# Nanobody variants against a grass autophagy-related protein

The nanobody covered a surface of an autophagy-related protein from grasses (Poaceae) where a β-strand, the loop following it and an α-helix lie together. This patch offered exposed strand backbone and several hydrophobic side chains, with polar and charged groups around them.

Target sequence: MAKTSSFKLEHPLEKRQSEANRIREKYPDRIPVIVEKAERSDIPDIDKKKYLVPADLTVGQFVYVVRKRIKLSAEKAIFIFVKNTLPPTAALMSSIYEENKDEDGFLYMTYSGENTFGVL

Starting nanobody (VHH) sequence: EVQLVESGGGVVQPGGSLRLSCAASGFSLSDYLMAWYRQAAGIERELIASIFDDGYTFYVDSVKGRFTISRDNSENTMYLQMNSLRAEDTGLYYCARLSVVPGDGTYWGQGTLVTVSS

Computed backbone of the complex, before any changes:
């Protein structure tokens, strides 16, 4: 069973590529990111999927941004994955982007209230 | 209108201290991700410290332990306390309001100059 992004299902590859290219040309200091909820998590839904993230934010800083946008209770944890792996929180978003960007030019991230990785 | 005004820059000897201020108007500082950037001559601006709406702070390694970002919500002002200053800390310091939303922009102050020289 393929784990396919809802954003990818809603938008043809050619259109996603065109949009990401325009963003990178116009805003070279920002990273185009798609954020989606992991299936069957009871964590709140995010109302916007597409973000332009300053390239020199860390992963940890961006996780705090996402936490606030879903209005997560202070006692609940959030985990954000790239290609099913938890990225280092101290890594720059630009570094994660260059290593993990999709063929369409977006970086895809999935959030969950549960640590399915299990090791930290 | 969103405005950010930096102050507190000046000339200081190595090992010295300086406190920068960023007075914000047109929005509440406590609602946004705020940051300090530094720009040395001939180099692009770099983010060096940030503070989230909930008070969480971040520092790059080169300033960690020497610089402290803080804010006073009642005065709508952000601060950067800079201790143990080094020659490589010389540069133009900007405060910024950051956003990750595509329709929202980044707002910059005019910058305040810090010179660390013996």
């Amino acid at each position: 069973m393929a784990k396919t992004s809802s954003f990818k299902l809603e938008h043809p590859l050619e259109k996603r590529q065109s949009e990401a290219n325009r963003i990178r040309e116009k805003y070279p200091d920002r990273i185009p990111v798609i954020v989606e909820k992991a299936e069957r998590s009871d964590i709140p839904d995010i109302d916007k999927k597409k973000y332009l993230v300053p390239a020199d934010l860390t992963v940890g800083q961006f996780v705090y941004v996402v936490r606030k946008r879903i209005k997560l209770s202070a006692e609940k944890a959030i985990f954000i994955f790239v290609k099913n792996t938890l990225p280092p929180t101290a890594a720059l978003m630009s570094s994660i982007y260059e290593e993990n960007k999709d063929e369409d030019g977006f970086l895809y991230m999935t959030y969950s209230g549960e640590n399915t990785f299990g090791v930290l | 209108e969103v405005q950010l005004v930096e102050s507190g820059g000046g000339v200081v000897q190595p090992g010295g201290s300086l406190r920068l201020s960023c007075a914000a108007s047109g929005f509440s500082l406590s609602d946004y991700l705020m940051a300090w950037y530094r720009q040395a001559a001939g180099i692009e601006r770099e983010l060096i410290a940030s503070i989230f709406d909930d008070g969480y702070t971040f520092y790059v390694d080169s300033v960690k332990g020497r610089f402290t970002i803080s804010r006073d919500n009642s005065e709508n002002t952000m601060y950067l306390q800079m201790n143990s200053l080094r020659a490589e800390d010389t540069g133009l310091y900007y405060c910024a309001r950051l956003s990750v939303v595509p329709g929202d922009g980044t707002y910059w102050g005019q910058g305040t100059l810090v010179t660390v020289s013996s």

All structures and outcomes were computed rather than measured, with effects on binding inferred from modelled complexes. Numbering runs sequentially along each chain and follows no antibody scheme.

In the starting model, the binder's CDR2 lay against the target's helix at Gln61, Tyr64, Val65 and Lys68. CDR3 ran along the target's strand around Leu52 and reached Arg30, while the framework met the target's loop at Asp56. This nanobody served as the first lead, and each design was made from the lead of the time.

## 1. S99M

What S99M produced in the prediction was much weaker binding. Ser99 in CDR3 had formed a backbone hydrogen bond to the target's Arg30, whereas the methionine variant could not be placed reliably on the target. A backbone bond does not require serine, so the longer side chain may have disturbed how the loop sat. The mutation was dropped.

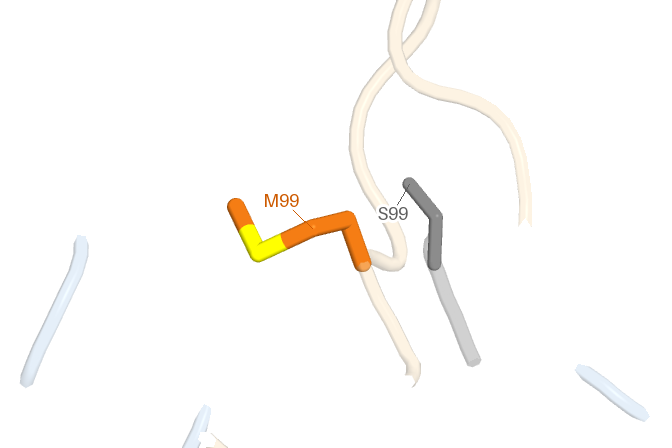
Close-up of S99M, with the old side chain gray and the new one orange; target residues are blue in close-ups, but none is near enough to appear here. These views use one predicted model apiece and draw its polar contacts as dashes; some don't hold up in repeat predictions, and the text doesn't count them.

## 2. S99N

Modeling suggested that, upon S99N, the binder lost affinity for the target. No dependable binding mode emerged, leaving the fate of the bond to the target's Arg30 unknown. Asparagine is polar like serine but larger, which hinted that polarity alone was not enough here. Ser99 stayed.

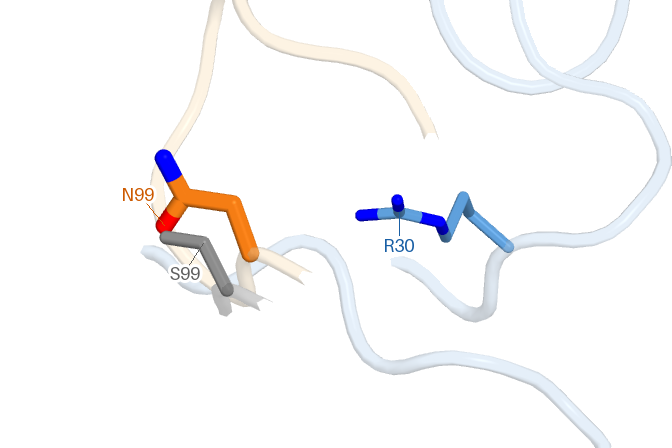
S99N beside the target's Arg30.

## 3. Y56F/S99L

With Y56F/S99L, predicted binding came out far weaker than for the current lead. The binder's Tyr56, which had rested against the target's Tyr64, lost its hydroxyl, and position 99 again grew. The modelled complex was too uncertain to interpret. Bulk at 99 would fit the earlier results, but the two effects could not be separated, and neither mutation was kept.

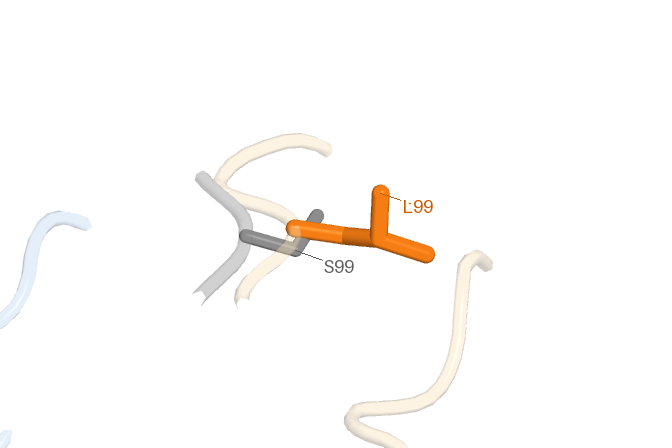
S99L, with no target residue close enough to be drawn.

## 4. F58H

The computed result of F58H was weaker binding. Phe58 in CDR2 had lain against the target's Thr58 and Gln61, near the start of the helix. Histidine's smaller, more polar ring may have covered that surface less well, although there was no reliable pose to confirm it. Phe58 was retained.

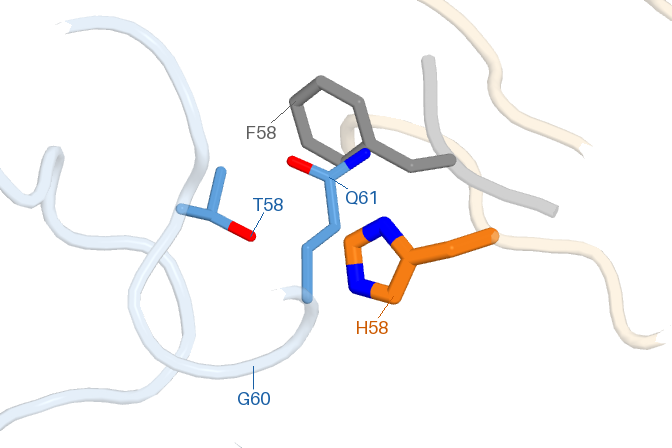
F58H with the target's Thr58, Gly60 and Gln61.

## 5. V100F

Upon V100F, the binder was predicted to lose affinity. Val100 in CDR3 had nestled among the target's Tyr51, Val53, Phe62 and Val65, while pairing backbone to backbone with Leu52. The variant's position on the target was uncertain. A phenyl ring was plausibly too large to fit while the backbones stayed paired, and the lead kept valine.

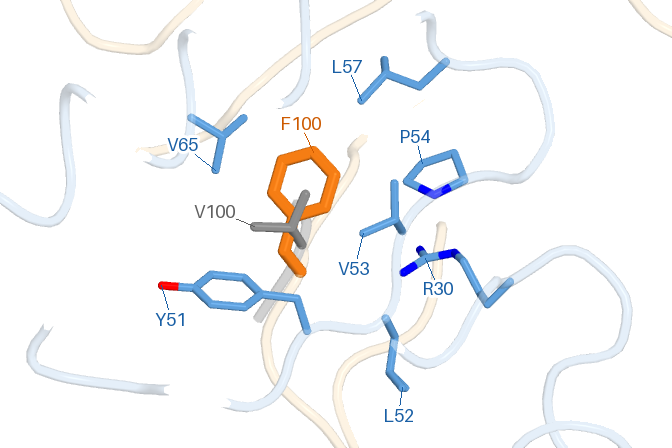
V100F among target residues including Tyr51, Leu52, Val53 and Val65.

## 6. F52V

With F52V, modelled binding was weaker than for the current lead. Phe52 in CDR2 had spanned Gln61, Tyr64 and Val65 on the target's helix. Valine is also hydrophobic but was probably too short to bridge neighbouring helical turns, though its contacts could not be established. The mutation was set aside.

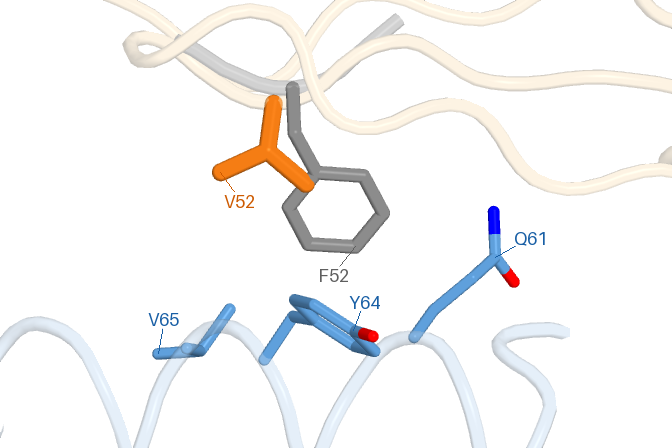
F52V facing the target's Gln61, Tyr64 and Val65.

## 7. P102T

What P102T produced was a large drop in predicted binding. Pro102 in CDR3 had leaned on the target's Leu52, and the threonine variant yielded no trustworthy complex. Proline restricts the backbone as well as offering a nonpolar ring, so it may have held the loop in shape along the strand. The starting nanobody remained the lead.

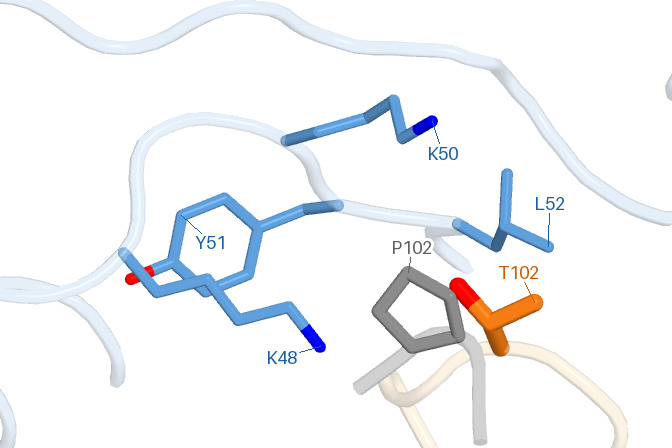
P102T near the target's Lys48, Lys50, Tyr51 and Leu52.

## 8. T106I

Modeling suggested that, upon T106I, the binder gained affinity. Thr106 in CDR3 had made no consistent contact, whereas isoleucine settled against the target's Arg30. Arginine carries a hydrocarbon stem beneath its charged tip, and a larger nonpolar neighbour probably suited that surface. This design became the current lead.

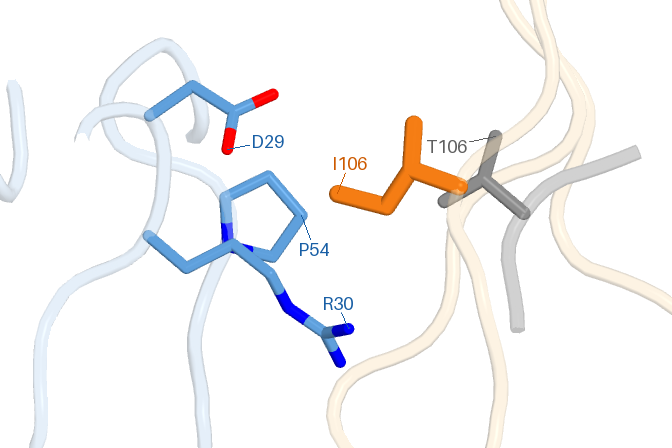
T106I with the target's Asp29, Arg30 and Pro54.

## 9. Y56W

With Y56W, computed binding came out weaker than for the current lead. Tryptophan touched the target's Tyr64 just as the binder's tyrosine had, so the contacts did not explain the loss. The larger ring found no additional partner, and it was not carried forward.

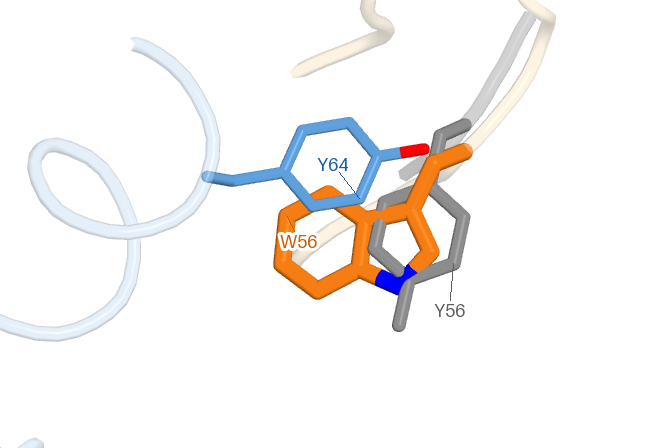
Y56W next to the target's Tyr64.

## 10. D54Y

D54Y produced much weaker binding in the model. In the lead, Asp54 of CDR2 formed a salt bridge with the target's Lys68 and a hydrogen bond to its Tyr64. The variant could not be positioned with confidence, but replacing a compact negative charge beside lysine with a bulky neutral ring was a likely cause. Asp54 was kept.

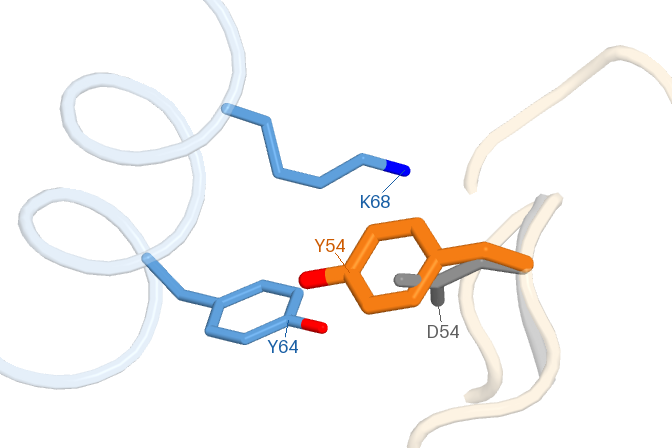
D54Y laid onto the earlier design's pose, with the target's Tyr64 and Lys68.

## 11. Y56V

Upon Y56V, the binder's predicted affinity rose. Valine maintained the contact with the target's Tyr64, and the binder's Asp54 now also rested against that ring. Taken with the tryptophan result, this suggested that a compact side chain at 56 let the CDR2 turn fit the helix more closely. The new lead carried Y56V/T106I.

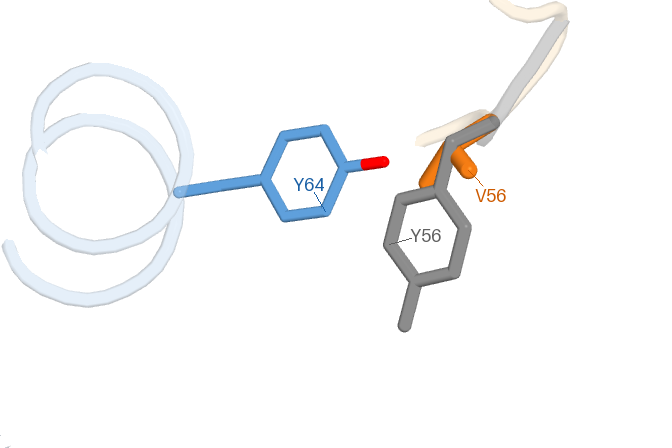
Y56V next to the target's Tyr64.

## 12. F58L

With F58L, binding was predicted to be far weaker than for the current lead. There, the binder's Phe58 touched both Gln61 and Tyr64 of the target. Leucine reached only Gln61, and the binder's Asp54 also stopped packing against Tyr64. The flat ring seemed to support the surrounding fit in a way that a branched hydrophobe could not. The lead was unchanged.

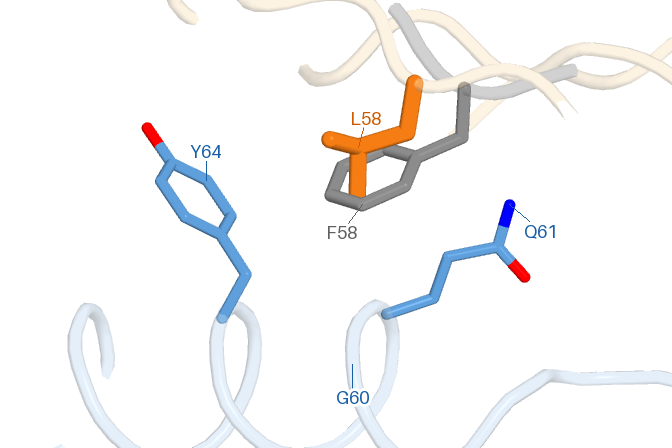
F58L with the target's Gly60, Gln61 and Tyr64.

## 13. V100A/G105Q

What V100A/G105Q produced was weaker modelled binding. Ala100 preserved the backbone bond to the target's Leu52 and the contact with Val53, but no longer reached Tyr51, Phe62 or Val65. The binder's Leu98 also lost touch with the target's Pro54. Position 105 had no lasting contact as either glycine or glutamine. An underfilled hydrophobic site was the likelier explanation, though neither mutation was tested alone. Both were dropped.

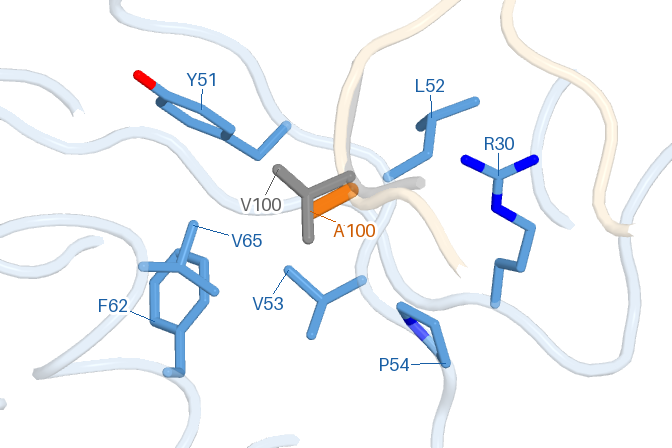
V100A among target residues including Tyr51, Leu52, Val53, Phe62 and Val65.

## 14. D54H/S99E

Modeling suggested that, upon D54H/S99E, the binder lost a great deal of affinity, and it gave no reliable arrangement of the two chains. Histidine removed the carboxylate that had engaged the target's Lys68 and Tyr64. Glutamate at 99 could in principle attract the target's Arg30, but it also added bulk. Either change could have been responsible, and neither was adopted.

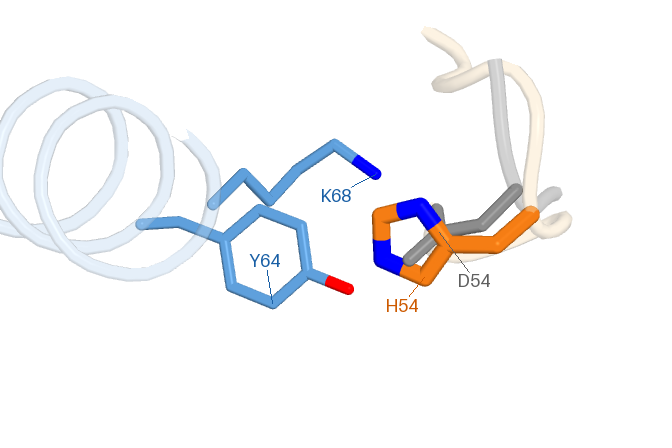
D54H laid onto the earlier design's pose, with the target's Tyr64 and Lys68.

## 15. S99A/G105E

With S99A/G105E, predicted binding came out stronger than for the current lead. Ala99 kept the backbone hydrogen bond to the target's Arg30, and Glu105 formed a hydrogen bond to the target's Tyr27, where glycine had lacked a steady partner. Packing along CDR3 also shifted: Val101 gained contact with the target's Tyr51, while Val100 lost contact with the target's Val53 and Phe62.

The new polar bond and a small residue at 99 may both have helped, but their shares were not separable. Both mutations joined the lead.

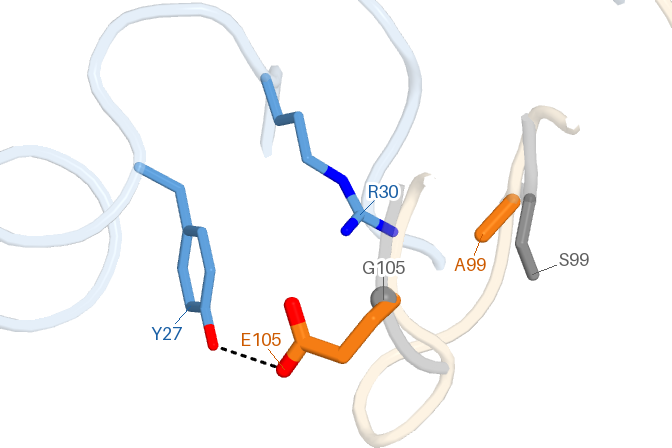
S99A/G105E with the target's Tyr27 and Arg30.

## 16. F58Y

The computed effect of F58Y was much weaker binding. Tyrosine still touched the target's Gln61 but exchanged Tyr64 for Thr58, and the binder's Glu105 lost its bond to the target's Tyr27. Accommodating the hydroxyl may have displaced the ring and shifted the binder as a whole. Phe58 stayed.

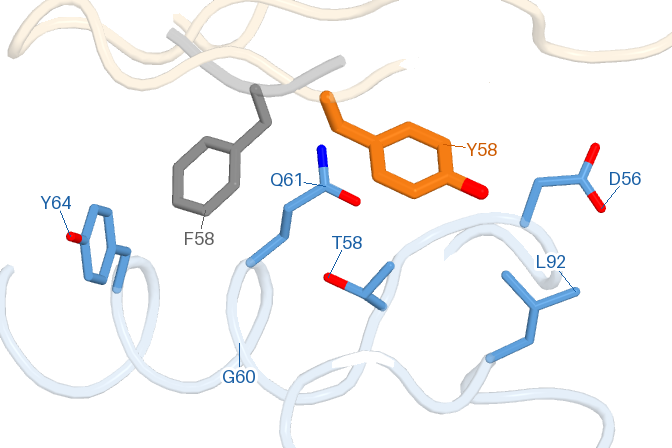
F58Y among target residues including Thr58, Gly60, Gln61 and Tyr64.

## The best design and what the predictions favored

Design 15, carrying Y56V/S99A/G105E/T106I, ranked highest. Its complex was modelled with confidence, and its predicted binding was far better than that of the starting nanobody.

Its sequence: EVQLVESGGGVVQPGGSLRLSCAASGFSLSDYLMAWYRQAAGIERELIASIFDDGVTFYVDSVKGRFTISRDNSENTMYLQMNSLRAEDTGLYYCARLAVVPGDEIYWGQGTLVTVSS

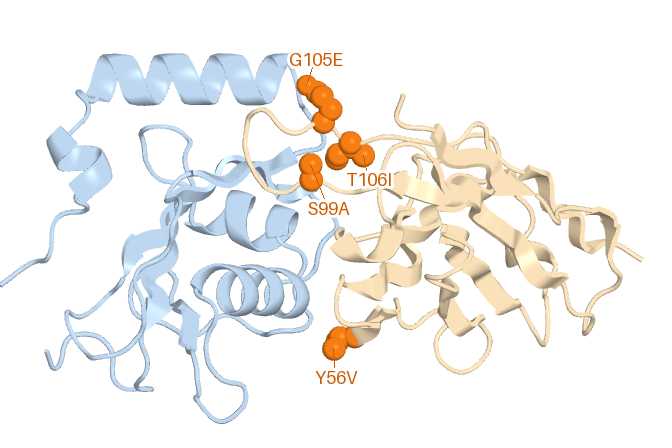
The whole final complex, with the target pale blue, the binder pale orange and the side chains of Y56V/S99A/G105E/T106I as orange spheres.

Against the target's helix, the predictions favored phenylalanine at binder positions 52 and 58, together covering Gln61, Tyr64 and Val65. They also favored aspartate at 54, paired with the target's Lys68, and a compact valine at 56 beside the target's Tyr64.

Along the target's strand, they favored a CDR3 that could make backbone hydrogen bonds to Leu52 and Arg30, with serine or alanine at 99, a mid-sized hydrophobic valine at 100 and proline at 102. Isoleucine at 106 added nonpolar contact with the target's Arg30. Glutamate at 105 reached the target's Tyr27, although it was only assessed together with Ala99.

The changes to avoid, according to the models, were larger residues at 99, a bulkier or probably a smaller side chain at 100, and loss of Pro102 or of the charge at 54. They also disfavored shrinking Phe52, tryptophan at 56, and even conservative replacements of Phe58.